The binder, a nanobody, covered a patch of a cyanobacterial RusA family crossover junction endodeoxyribonuclease where an extended loop runs into a short helix. The loop presented exposed backbone and arginine side chains, while the helix offered a largely nonpolar face.

Target sequence: MLPCEFILPGRPVSFQTKDQSKLHAWMAMVQKVATQSWEGDRPYDDYVRLKLTYYFDAPSGKEDSVPDSDNIIKPVRAALVGVIFEHDYLASDVISRRKNLNGSFRVRGMSPILAAGFIQGVEFVHVRIEYAPDPADLS

Starting nanobody: QLQLVESGGGLVQAGGSMRLSCAASRNIEYFFMGWHRQAPGKQRELVAKIDSGGPDYADSVKGRFTISRDNTKNTVYLQMNSLKVEDTAVYYCAAIDMEAERFYWGQGTQVTVSS

Predicted complex (target, then binder):
């Protein structure tokens, strides 16, 4: 059932990490949360848009110490295969962002799930899987 | 838009009690509300929250702290009992206005628990 939306607590593990046990633990947690969130009888079998936003907590001048947006996509997408969607190529339309949690802010499209992430007050990844855009719309 | 002002902090002996208040500048009845704390040199942590599912607490304060809301006063409270030195921190109120899609922090109030 799309859209599917959930919060992954903690700091995402970069695909580039040398610590494979940490990467596998992260991916296992992603799969667990996704399984609890997915309401379908089987994985979705058509194209989707995958939206990731990493809300990180880093001091001023230390923003480069957190994983880059491109390095968090692969572990998360791979963990969702066989749970939310059948194959990784179905999630080729990807939006990945990172934002530093600072002060008061506005977040357009704030859902109750995203709000529950913010109120925790620690970093997390917000995941939203939607139907893919119309293939005739190349914008 | 929304202003949050924490009050009620100060010095208290271990084993004592204290009540923090977070006064909002407008109605907060349907907001997600939270209390966080930050000890020196540590990351900010959630202490207690009220969302659509009711109150919830960090394990470290469960049974000792109580969050409550008085919508007639636009105020959220944190009742802190059986205080420990480890509870020493700056306490911040947080609010989420779901309709305006905004997150707000207060300025904080110091709580110091002496042995």

All structures and binding effects here were computed, and none was measured in an experiment. Residues are numbered sequentially along each chain, not by an antibody scheme.

At the start, the binder's CDR3 ran along target residues G103 to M110 and reached the helix at P112, A115, F118 and I119. CDR1, CDR2 and the framework also touched the helix. Each trial mutated the reference, meaning the best design so far, and was compared with it.

## Trial 1: F32I

F32I, in CDR1, was predicted to boost binding greatly and became the reference. The phenylalanine had rested against target A115, whereas the isoleucine met target I119, and binder H36 gained packing against I119 too. A compact, branched side chain probably fitted this face of the helix better than a ring.

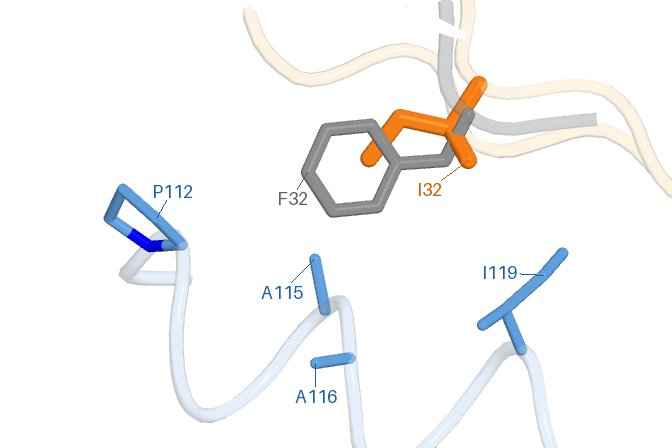
F32I near target P112, A115, A116 and I119, with the old side chain in gray, the new one in orange and target residues in blue. In every panel, a dashed line is a polar contact in that particular model; the text follows the consensus of the predictions, so the two can differ.

## Trial 2: G34Y

G34Y, also in CDR1, left predicted binding essentially unchanged and was not kept. Glycine had only grazed target I119, and tyrosine packed against it. Other contacts shifted: binder H36 moved from target I119 to G121, for example, and binder L46 lost target Q120. Gains and losses may have cancelled out.

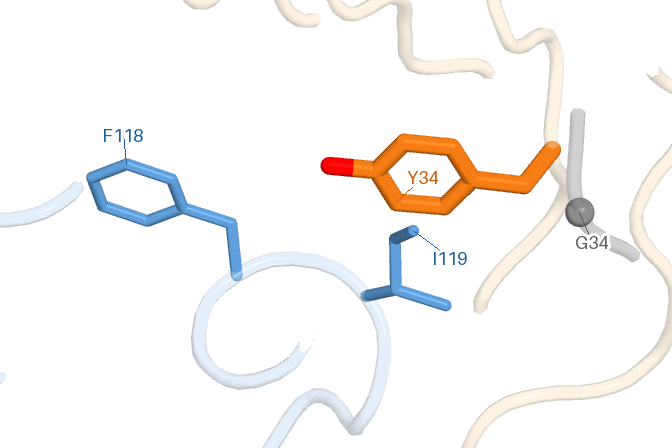
G34Y beside target F118 and I119.

## Trial 3: M98F

The CDR3 mutation M98F was computed to be unfavorable. Methionine had spanned target M110, S111, P112 and A115, where the loop joins the helix. Phenylalanine kept only S111 and P112, suggesting that a rigid ring could not follow this corner as a flexible chain did.

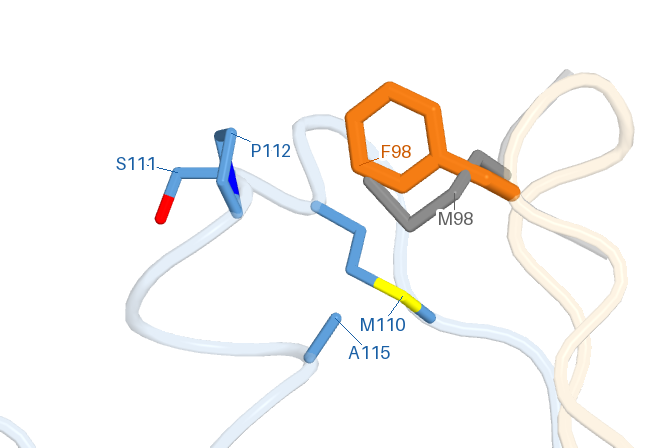
M98F with target M110, S111, P112 and A115.

## Trial 4: M98L

M98L ranked lower than the reference, so methionine stayed. Leucine reached only target M110, and the backbone hydrogen bond from binder A100 to target R106 disappeared. Both replacements were hydrophobic, so methionine's advantage probably lay in its long, unbranched shape.

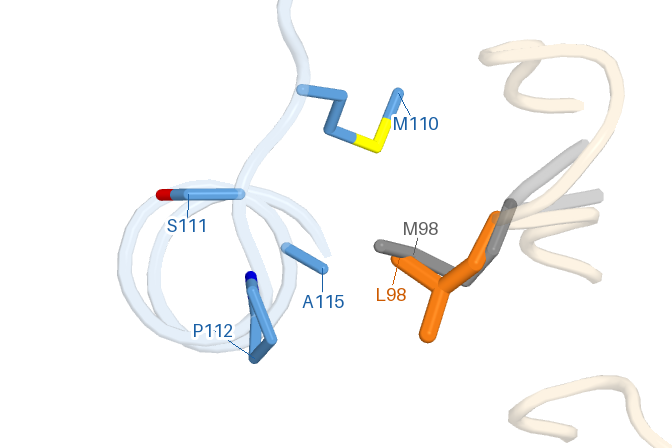
M98L with target M110, S111, P112 and A115.

## Trial 5: R102I

Predicted binding was reduced by R102I in CDR3. The binder's arginine had lain against target R106 despite their shared positive charge. Isoleucine kept that contact and removed the repulsion, so the contacts did not readily explain the loss.

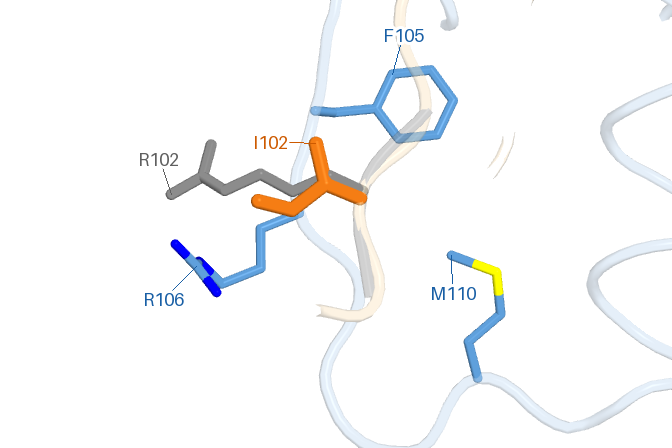
R102I near target F105, R106 and M110.

## Trial 6: I32Y and A100K

Together, I32Y in CDR1 and A100K in CDR3 were predicted to be deleterious. Tyrosine sat against target A115 instead of I119, as the original phenylalanine had, and binder H36 lost its packing on I119. Lysine preserved alanine's backbone hydrogen bond to target R106. The return of a ring at position 32 was the likelier cause, though the pair could not establish that.

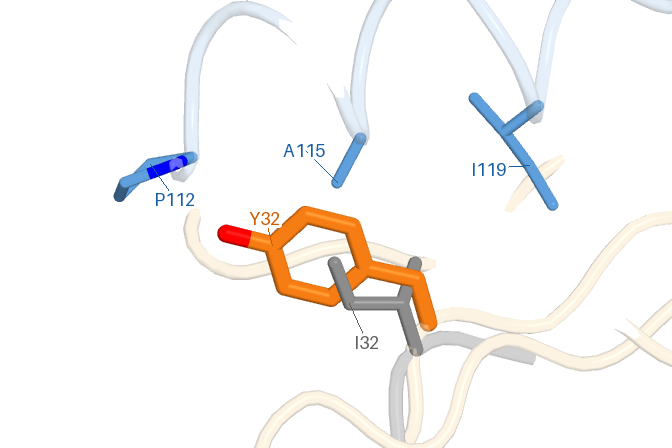
I32Y beside target P112, A115 and I119.

## Trial 7: I96M

I96M, near the base of CDR3, was predicted to diminish binding. Methionine retained target M110 and A115 but exchanged I119 for F118. Binder K49 also lost contact with I119, and binder A100 lost its hydrogen bond to target R106. The longer chain may have nudged the binder away from I119.

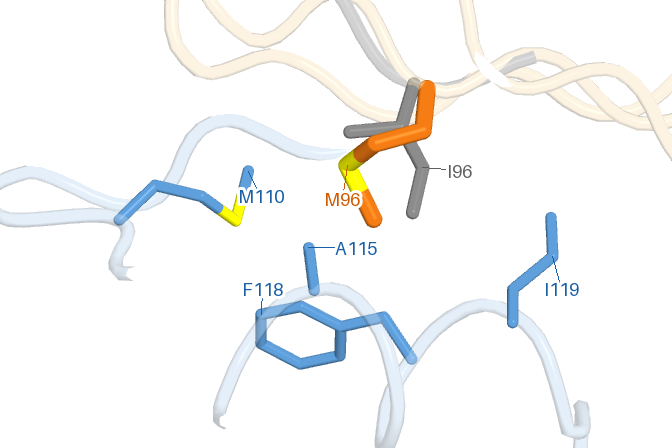
I96M among target M110, A115, F118 and I119.

## Trial 8: E101D

Shortening a CDR3 side chain with E101D was computed to be unfavorable. Glutamate had paired its backbone with target V107, packed against R108 and M110, and hydrogen-bonded to the backbone of G109 and M110. Aspartate kept all of this and added packing on V107 and G109, leaving the drop unexplained by contacts alone.

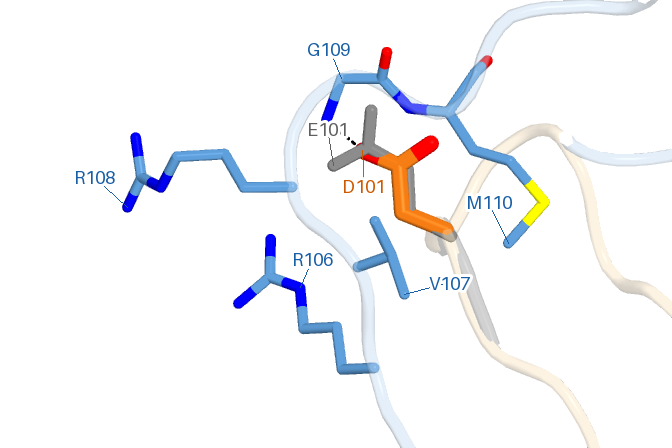
E101D along the target loop from R106 to M110.

## Trial 9: F103G and Y104N

The CDR3 pair F103G and Y104N ranked lower, and the reference still carried only F32I. Glycine maintained the backbone pairing with target F105 but gave up the ring's packing against F105 and F118. Asparagine hydrogen-bonded to and packed against target S104, which tyrosine had scarcely reached. Binder K49, A100 and W105 lost contacts as well. A new polar contact probably could not make up for the missing ring, although neither mutation was tested alone.

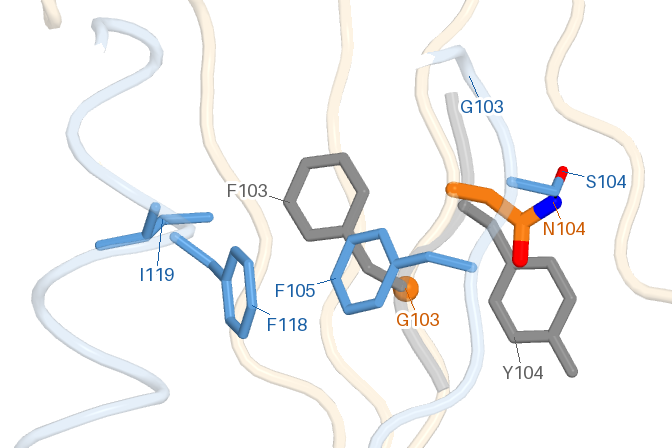
F103G and Y104N with target G103, S104, F105, F118 and I119.

## Trial 10: I96V and R102Y

Combining I96V and R102Y in CDR3 improved predicted binding, and both entered the reference. Valine held the same partners as isoleucine: target M110, A115 and I119. Tyrosine removed the like charge beside target R106, still packed against it, and reached F105. Binder F103 also gained packing on target L101, and binder W105 hydrogen-bonded to that residue's backbone. Aromatic rings often stack well on arginine, which offered a plausible explanation, but the gain belonged to the pair.

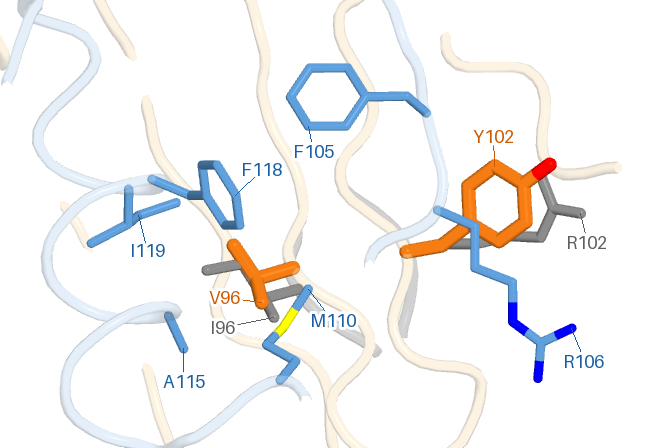
I96V and R102Y with target F105, R106, M110, A115, F118 and I119.

## Trial 11: Y102P

Y102P was predicted to be strongly deleterious. Tyrosine had covered target F105 and R106, but the proline variant could not be placed reliably on the target, so its contacts were unknown. Proline lacks an aromatic face and restricts the backbone, which may have disturbed the pairing of binder residues 101 and 103 with the target loop.

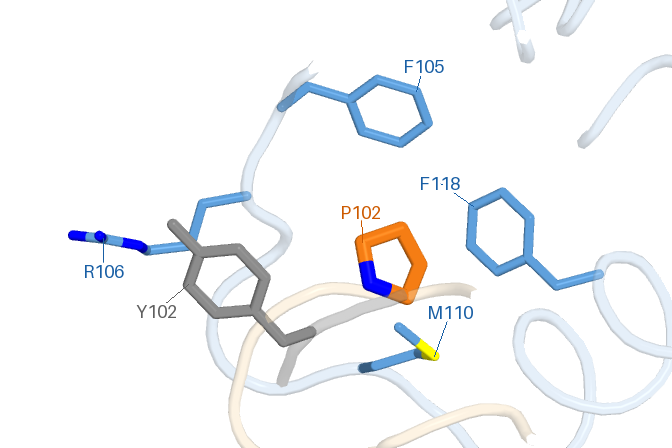
Y102P with target F105, R106, M110 and F118.

## Trial 12: M98Q and A100W

With M98Q and A100W in CDR3, predicted binding was sharply reduced. Methionine had fitted the target's loop-to-helix corner, and alanine's backbone had bonded to target R106. No trustworthy model of the new complex emerged. A polar amide on a mostly nonpolar patch, a bulky ring in place of alanine, or both could have been responsible.

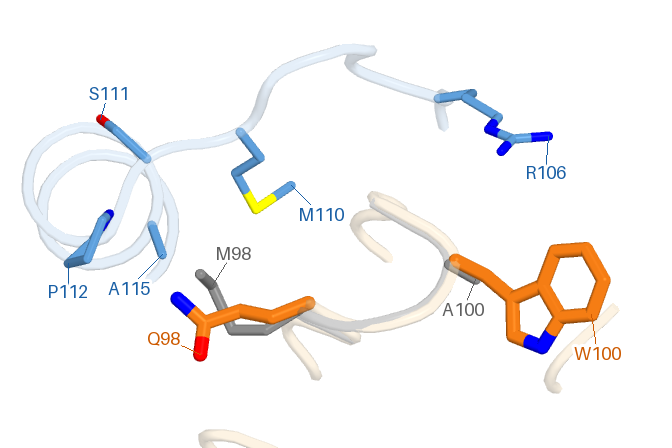
M98Q and A100W with target R106, M110, S111, P112 and A115.

## Trial 13: V96F and E101W

The CDR3 mutations V96F and E101W together ranked far lower. The modelled arrangement was too uncertain to read contacts from. Phenylalanine may have crowded valine's site among target M110, A115 and I119, while tryptophan lacked the carboxylate that had bonded to the backbone of target G109 and M110. Their effects could not be separated.

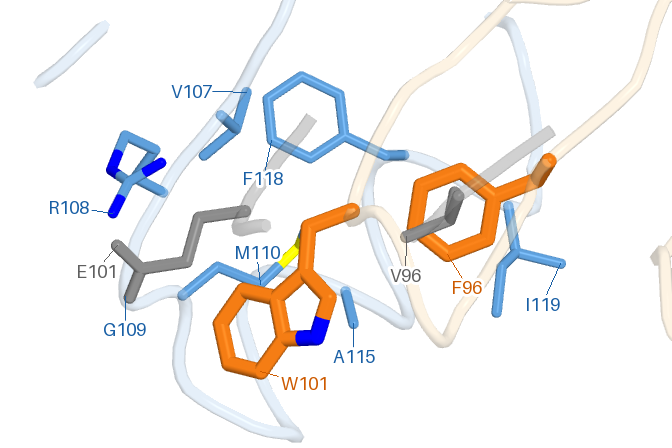
V96F and E101W with target V107 to M110, A115, F118 and I119.

## Trial 14: Y102D

Y102D was computed to be highly unfavorable, and the reference kept its tyrosine. Aspartate formed a salt bridge with target R106, and binder E101 gained one with target R108, yet position 102 no longer touched target F105. Exposed salt bridges often contribute little because water already solvates the charges well. Here they seemed a poor trade for aromatic packing.

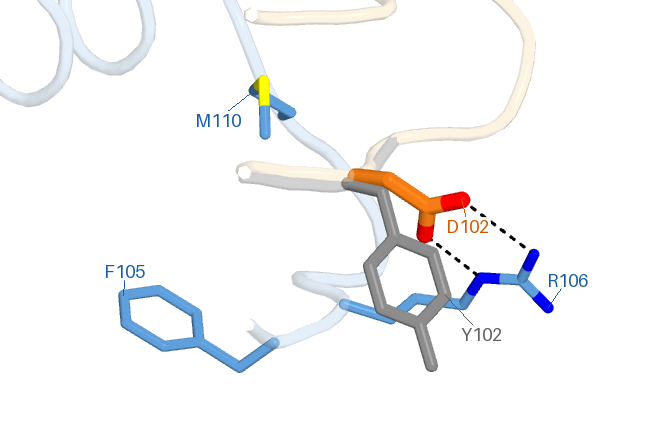
Y102D near target F105, R106 and M110.

## Trial 15: Y102W

Y102W was predicted to be beneficial and was carried forward. Tryptophan kept tyrosine's contacts with target F105 and R106 and extended to S104. A broad aromatic face lying along the loop would account for this gain and fit the weaker showing of the nonaromatic residues tried here.

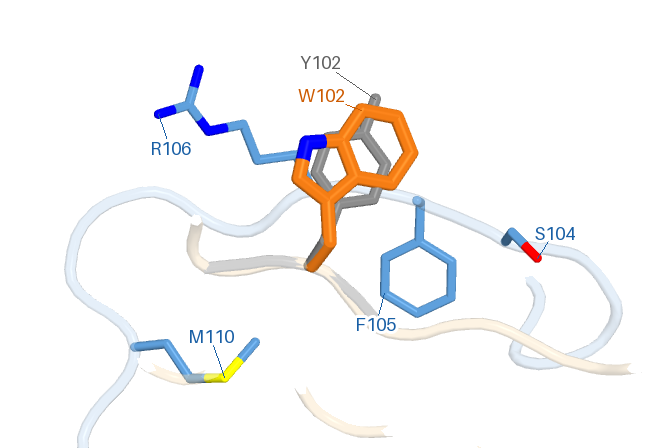
Y102W with target S104, F105, R106 and M110.

## The resulting design

The best design overall carried F32I, I96V and R102W relative to the start. It ranked far higher than the starting nanobody, and its interface was predicted with confidence.

Final nanobody: QLQLVESGGGLVQAGGSMRLSCAASRNIEYFIMGWHRQAPGKQRELVAKIDSGGPDYADSVKGRFTISRDNTKNTVYLQMNSLKVEDTAVYYCAAVDMEAEWFYWGQGTQVTVSS

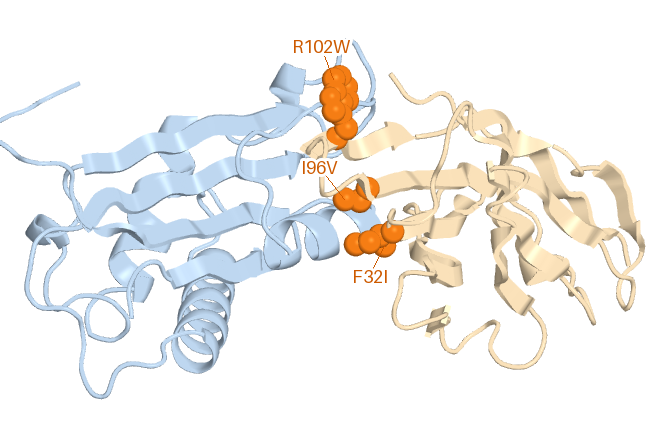
The whole final complex, with the target in pale blue, the binder in pale orange and side chains that differ from the start as orange spheres.

## What this target wants from a binder

Against the target helix, the predictions favored nonpolar side chains of the right shape: isoleucine at binder position 32 and a small branched residue at 96, both touching target I119, with a flexible methionine at 98. Binder H36 and K49 also packed around I119.

Along the target loop, they favored a CDR3 that paired its backbone with target F105 and V107. Its preferred side chains were glutamate at 101, reaching the backbone of target G109 and M110, and a large aromatic at 102, ideally tryptophan, across target S104 to R106. Phenylalanine at 103, against target F105 and F118, probably mattered too.

The predictions argued against a ring at binder position 32, methionine at 96, leucine or phenylalanine at 98, a shorter acid at 101, and isoleucine or proline at 102. Bulky aromatics at 96, 100 and 101 were suspect, though tested only in paired mutations. Aspartate at 102 was also one to avoid: opposite target R106, the predictions favored broad aromatic packing over a complementary charge.